The starting design is an antibody Fv modelled against a gammaproteobacterial 2OG-Fe(II) oxygenase, with both chains gathered around a largely hydrophobic loop and its flanking strands.

Target: MLLLQSMWPLPFDVYVLRFRTGSEIAPHTDPVSIGRHFRCNVVIWRAQEGGEFVCAAPIFASRRIKLFRPDACEHSVTRVVRGTRYVLSIGWVRRSDSLSARRPRSS

Starting design: VH: EVKLQESGGGLVQPGGSLKLSCATSGFTFDDYQMYWVRQTPEKRLEWVAYINKFGIQKYYPDTVKGRFTISRDNAKNTLYLQMSRLKSEDTAMYYCARGFGDPKDAYWGQGTTVTVSS VL: DIVLTQSPSSLSASLGDTITITCHASQNVYNFFSWYQQKPGNIPKLLIYKASKLHTGVPSRFSGSGSGTGFTLTISSLQPEDIATYYCQQYIENIVTFGGGTKLEIK

All structures and binding effects here are computed, and none has been measured. Heavy and light chain residues carry the prefixes H: and L:, target residues have none, and numbering is sequential along each chain.

L:E93 and L:N94 form backbone hydrogen bonds with A56, while H:N52 and H:Q57 bond to the backbone at I59 and A61. Light chain aromatics cover V54 to A56, and H:F54 lies against I59. Salt bridges join H:D31 to R36, L:K50 to E74 and L:E93 to K66. Each mutant is compared with the template, the best design so far.

Q: L:I92 grazes V54 and A56. Is the L:I92V substitution predicted to improve or spoil binding?

A: It is predicted to improve it, and this mutant becomes the template. Valine grazes only A56, and L:Y30 loses contact with T78, so the contacts do not explain the gain.

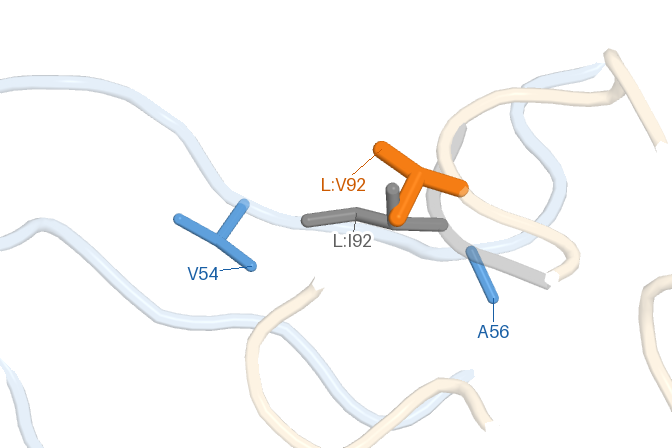
L:I92V beside V54 and A56, with the old side chain gray, the new one orange and target residues blue. Dashes in these pictures mark polar contacts in a single prediction; a bond that most other predictions lack is treated as absent in the text.

Q: H:N52 bonds to the I59 backbone, H:F54 rests on I59, and H:I56 has no steady contact. Could H:N52D, H:F54L and H:I56G weaken the modelled interaction?

A: Yes, it is predicted to weaken greatly, and the template stays. No reliable pose emerges. Aspartate lacks asparagine's hydrogen bond donor, a plausible cause, though the other substitutions may contribute.

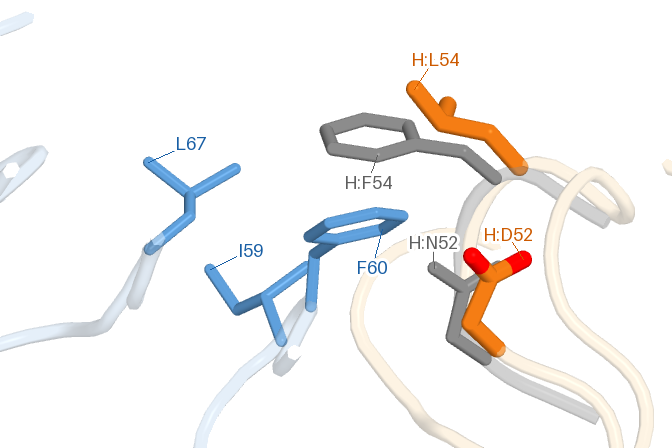
H:F54L and H:N52D near I59 and F60, laid onto the template's pose.

Q: H:Y59 bonds to the A61 backbone, L:Y30 touches V54, and L:Y91 touches A56. Which way does predicted affinity move with H:Y59W, L:Y30F and L:Y91Q?

A: Hardly anywhere, so the template stays. Tryptophan only brushes A61, phenylalanine moves to T78, and glutamine bonds to the A56 backbone. Hydrogen bonds appear from L:N31 to E74 and L:E93 to C55, while the L:K50 salt bridge goes. Gains and losses may cancel.

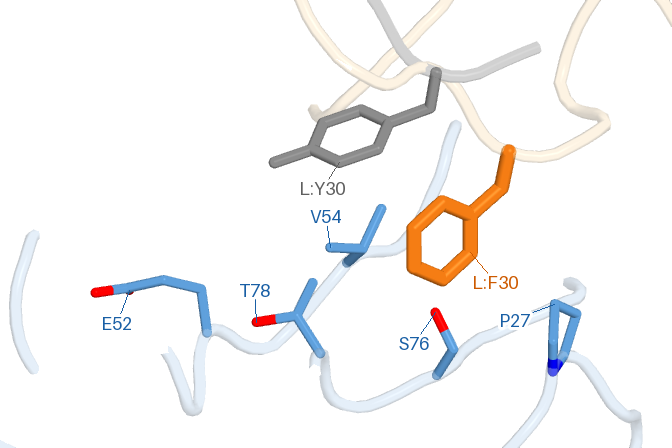
L:Y30F near V54 and T78.

Q: H:Y50 skims P58 and I59, H:Y59 bonds to A61, and L:Y30 rests on V54. Should the mutant with H:Y50F, H:Y59R and L:Y30E be considered a downgrade?

A: Yes, a large predicted downgrade, and it is dropped. It cannot be placed with confidence. Replacing two contacting aromatics with charged residues may suit this nonpolar surface poorly.

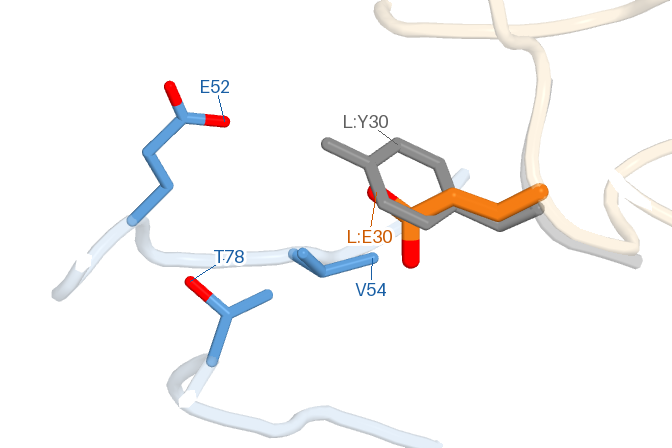
L:Y30E near E52, V54 and T78, laid onto the template's pose.

Q: H:G101 grazes A56 and A57, L:Y91 touches A56, and L:N94 lies on A57 while bonding to the A56 and P58 backbones. Are H:G101Q, L:Y91F and L:N94F expected to worsen binding?

A: Yes, severely, so the template stays. The pose is uncertain, but phenylalanine cannot reproduce asparagine's side-chain hydrogen bonding, which makes L:N94F a suspect.

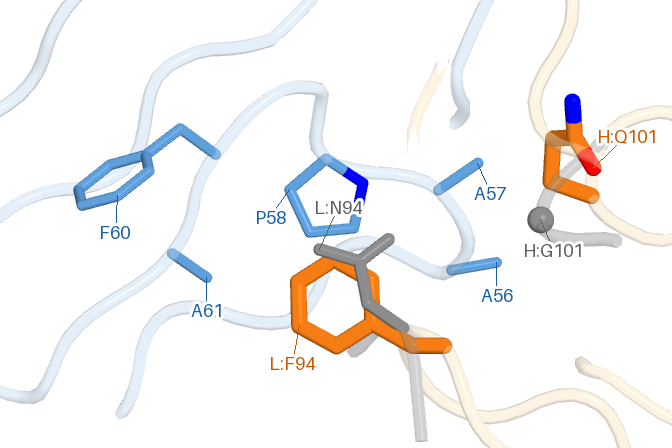
L:N94F and H:G101Q near A56, A57 and P58.

Q: H:Q57 touches F60 and, like H:Y59, bonds to A61. L:E93 bonds to A56, touches P58 and A61, and pairs with K66. Do H:Q57F, H:Y59M and L:E93Q make a better predicted binder?

A: No, a much worse one, which is discarded. No dependable pose is found. Giving up two hydrogen-bonding side chains and a salt bridge together is probably too costly.

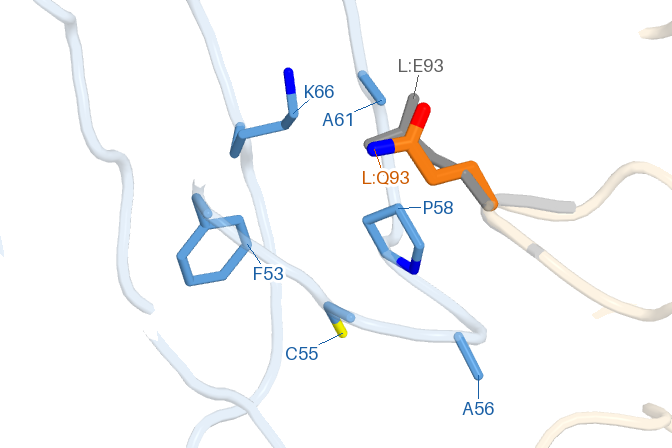
L:E93Q near A56, P58 and K66.

Q: H:D31 forms a salt bridge with R36. Does H:D31E tend to improve or spoil computed binding?

A: It seems to do neither, and the template stays. Glutamate keeps the bridge and adds packing against R36, suggesting that charge matters more here than length.

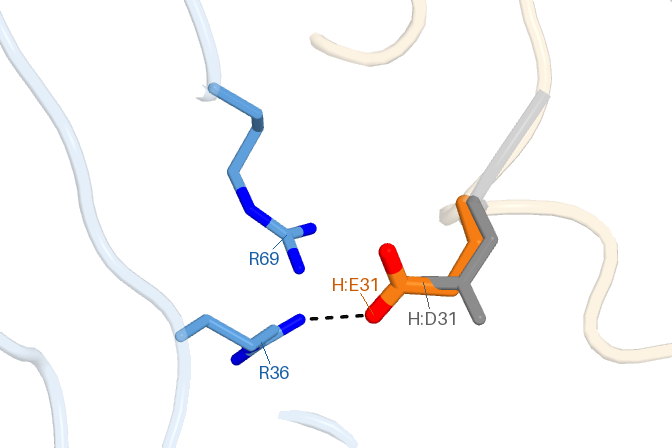
H:D31E near R36 and R69, with the template laid onto the new pose.

Q: H:Q33 brushes A57 and P58, H:K53 touches I59 close to R69, and L:Y30 rests on V54. Could H:Q33F, H:K53L and L:Y30F weaken the modelled interaction?

A: Unlikely; they are predicted to strengthen it, and all three enter the template. H:F33 covers A57, P58 and I59, H:L53 keeps the I59 contact, and L:F30 reaches both V54 and T78. Fuller hydrophobic packing and removal of a positive charge beside R69 probably help, though their shares cannot be separated.

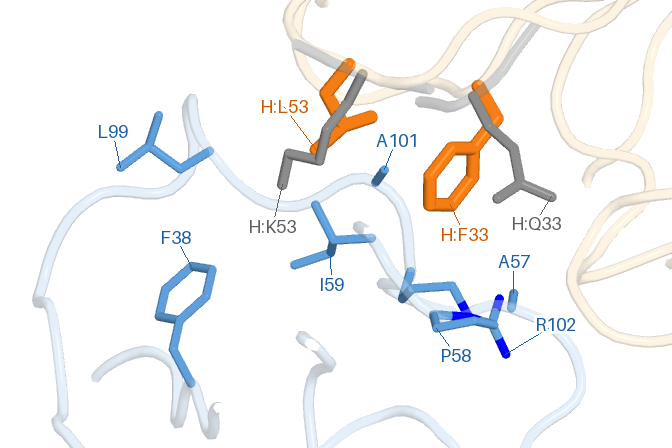
H:Q33F and H:K53L near A57, P58 and I59.

Q: H:I56 makes no lasting contact with the target. In which direction does predicted affinity move with H:I56D?

A: It stays about level, and the substitution is not kept. Aspartate merely skims F60, so this position appears peripheral.

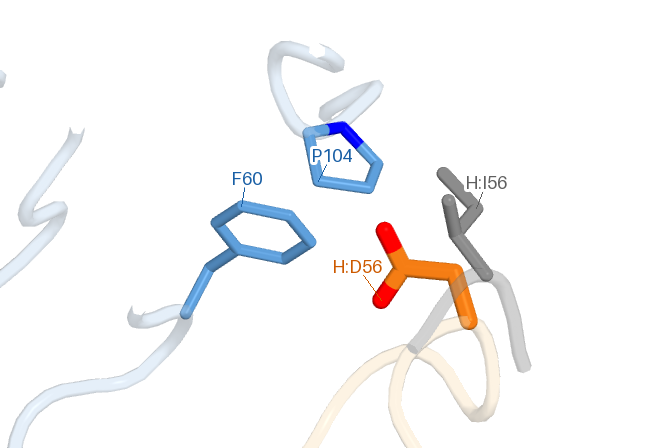
H:I56D near F60 and P104.

Q: H:G101 grazes A56 and A57, L:Y91 touches A56, and L:N94 grips A56 through P58. Is the mutant with H:G101P, L:Y91Q and L:N94D a downgrade from the template?

A: Yes, a steep one in the prediction, and it is set aside. It has no trustworthy pose. L:Y91Q was tolerated in another combination, so suspicion falls on proline constraining its loop or on L:N94 again losing its amide.

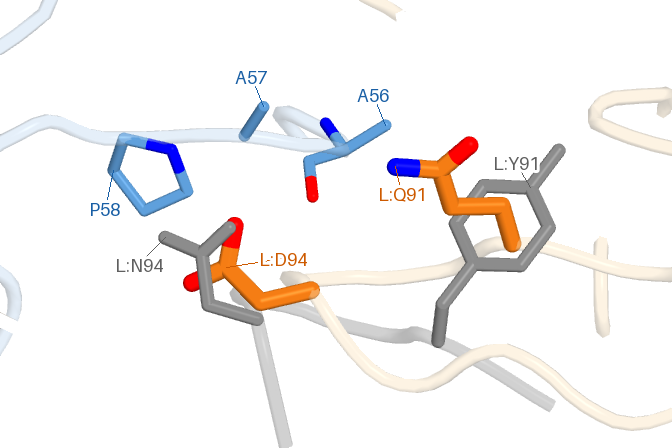
L:N94D and L:Y91Q near A56, A57 and P58.

Q: H:D31 pairs with R36, L:F30 covers V54 and T78, and L:Y91 touches A56. Is the mutant with H:D31E, L:F30L and L:Y91L expected to bind worse?

A: Yes, worse, and the template stays. The R36 bridge and A56 contact survive, but L:L30 trades T78 for P27. The pose shifts, adding contacts with E74 and C55 while breaking the bond from H:Y59 to A61. Since H:D31E alone was neutral, losing one or both aromatic rings is the likelier cause.

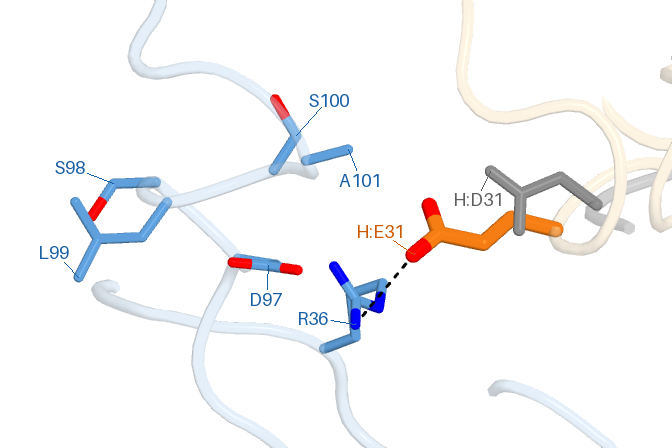
H:D31E near R36.

Q: H:Q57 lies on F60 and A61 and bonds to the A61 backbone, H:K104 has no steady contact, and L:F32 covers V54 to A56. Do H:Q57I, H:K104R and L:F32A improve this binder?

A: No, it is predicted to be far worse, and none is kept. The binding pose is unresolved. Isoleucine cannot make glutamine's hydrogen bond and alanine cannot fill a ring's space, so either could be responsible.

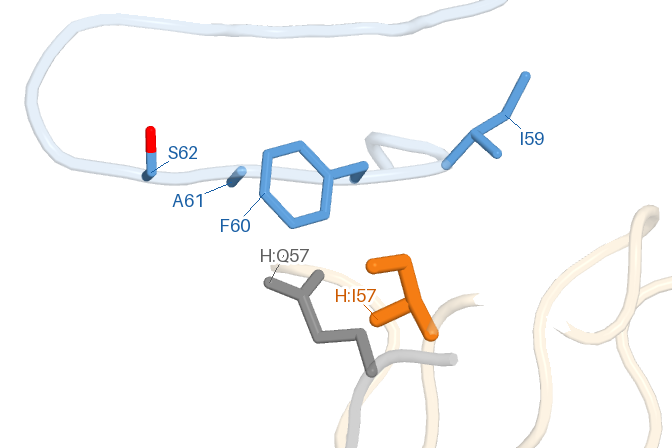
H:Q57I near F60 and A61.

Q: H:D31 pairs with R36, H:I56 has no stable contact, and H:G101 only brushes A56 and A57. Would H:D31E, H:I56L and H:G101Y improve or spoil predicted binding?

A: They improve it, and this mutant becomes the template. H:Y101 spreads over I59, R69, A72 and C73, while the pose shifts and L:K50 loses its bridge to E74. H:E31 keeps its bridge and H:L56 stays unengaged. The tyrosine's packing is a plausible explanation, although it is not tested alone.

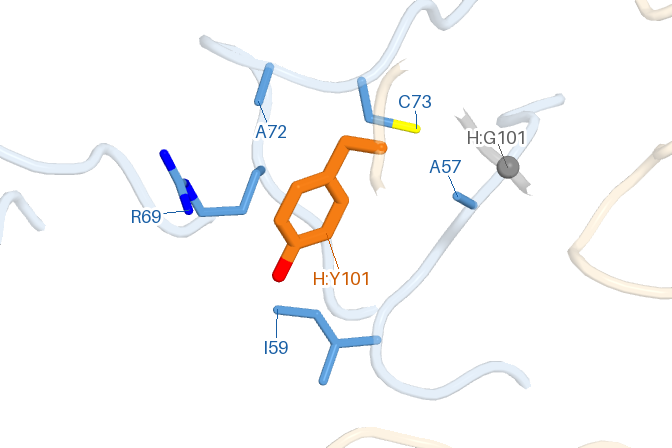
H:G101Y near I59, R69, A72 and C73, with the previous binder laid onto the new pose.

Q: L:V92 lightly touches A56. Could L:V92L weaken the modelled interaction?

A: Unlikely; it is expected to stay similar, and valine remains. Leucine only grazes C55 and A56, apparently too little to matter.

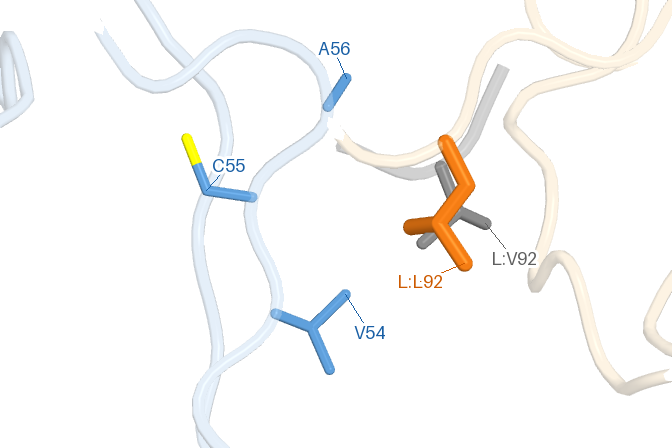
L:V92L beside V54, C55 and A56.

Q: H:Q57 holds F60 and A61, H:Y101 covers I59, R69, A72 and C73, and H:D105 has no steady contact. Which way does computed affinity move with H:Q57G, H:Y101L and H:D105V?

A: Sharply downward, so the template stays. No convincing pose forms. Glycine removes the side chain that bonds to A61, and leucine probably covers less surface than tyrosine.

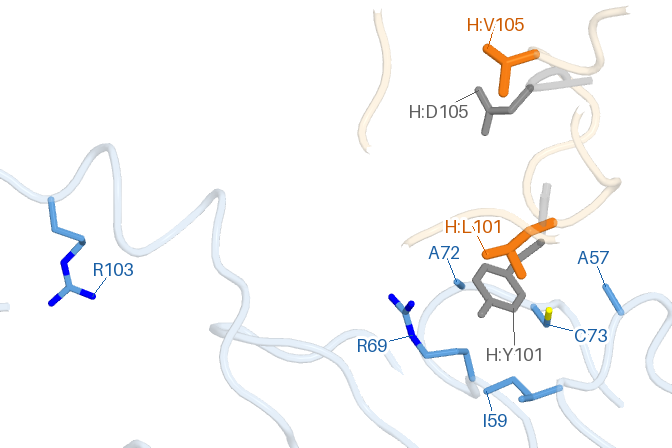
H:Y101L and H:D105V with I59, R69, A72 and C73.

Q: H:Y32 has no lasting contact, H:Y59 now only skims A61, and L:F32 lies on V54, C55, A56 and E74. Should H:Y32K, H:Y59K and L:F32M count as a downgrade?

A: Yes, a large predicted one, and they are dropped. Neither lysine gains a contact, and methionine keeps V54 to A56 but loses E74. The L:K50 bridge returns, yet H:Y101 leaves I59, R69 and A72 and meets A57. The substitutions may therefore act partly by unseating that tyrosine.

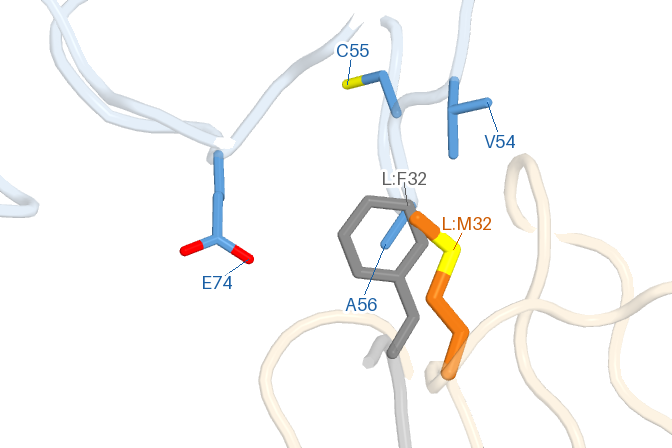
L:F32M near V54, C55, A56 and E74.

Q: L:F32 covers V54 to A56 and E74, L:V92 grazes A56, and L:I95 has no steady contact. Is the mutant with L:F32Y, L:V92L and L:I95K expected to bind worse?

A: No, better, and all three are kept. L:Y32 rests on A56 and E74 and hydrogen bonds to E74, which also regains its bridge with L:K50. L:L92 brushes V54 to A56, and L:K95 stays unengaged. Better polar pairing with E74 may explain the gain, though no mutant isolates it.

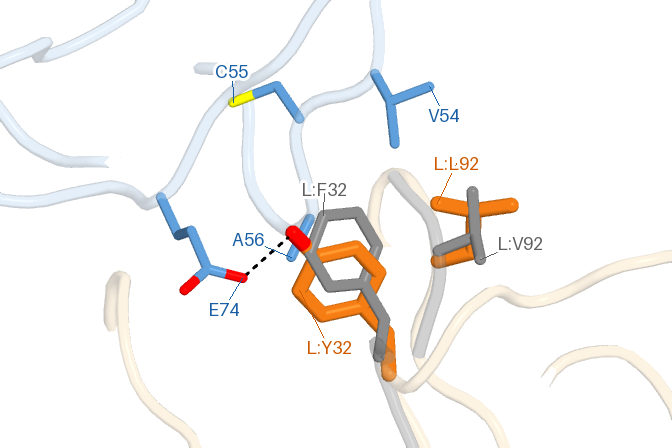
L:F32Y and L:V92L near V54, C55, A56 and E74.

This last mutant is the best overall, with a confidently modelled interface and far better predicted binding than the start. It carries H:D31E, H:Q33F, H:K53L, H:I56L, H:G101Y, L:Y30F, L:F32Y, L:I92L and L:I95K.

Final design: VH: EVKLQESGGGLVQPGGSLKLSCATSGFTFDEYFMYWVRQTPEKRLEWVAYINLFGLQKYYPDTVKGRFTISRDNAKNTLYLQMSRLKSEDTAMYYCARGFYDPKDAYWGQGTTVTVSS VL: DIVLTQSPSSLSASLGDTITITCHASQNVFNYFSWYQQKPGNIPKLLIYKASKLHTGVPSRFSGSGSGTGFTLTISSLQPEDIATYYCQQYLENKVTFGGGTKLEIK

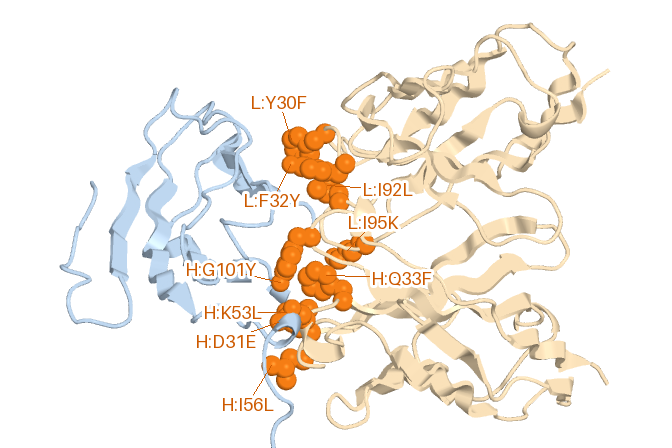
The final complex, with the target pale blue, the binder pale orange and side chains that differ from the start as orange spheres.

The predictions favor a binder that hydrogen bonds to the target backbone between A56 and A61, using the amides of H:N52, H:Q57 and L:N94 and the main chain of L:E93 and L:N94. Around these bonds they favor hydrophobic cover: H:F33, H:L53, H:F54 and H:Y101 around I59, L:F30 over V54 and T78, and L:Y91 on A56. Charged target residues are best met by complementary partners, with either acid at H:31 for R36, L:E93 for K66, and L:K50 and the L:Y32 hydroxyl for E74. H:56 and L:92 allow some variation.

The predictions argue against replacing the three amides, exchanging the contacting rings at L:30, L:32 or H:101 for nonaromatic side chains, and putting a positive charge beside R69. These cautions come from combined substitutions, so the cost of each alone remains uncertain.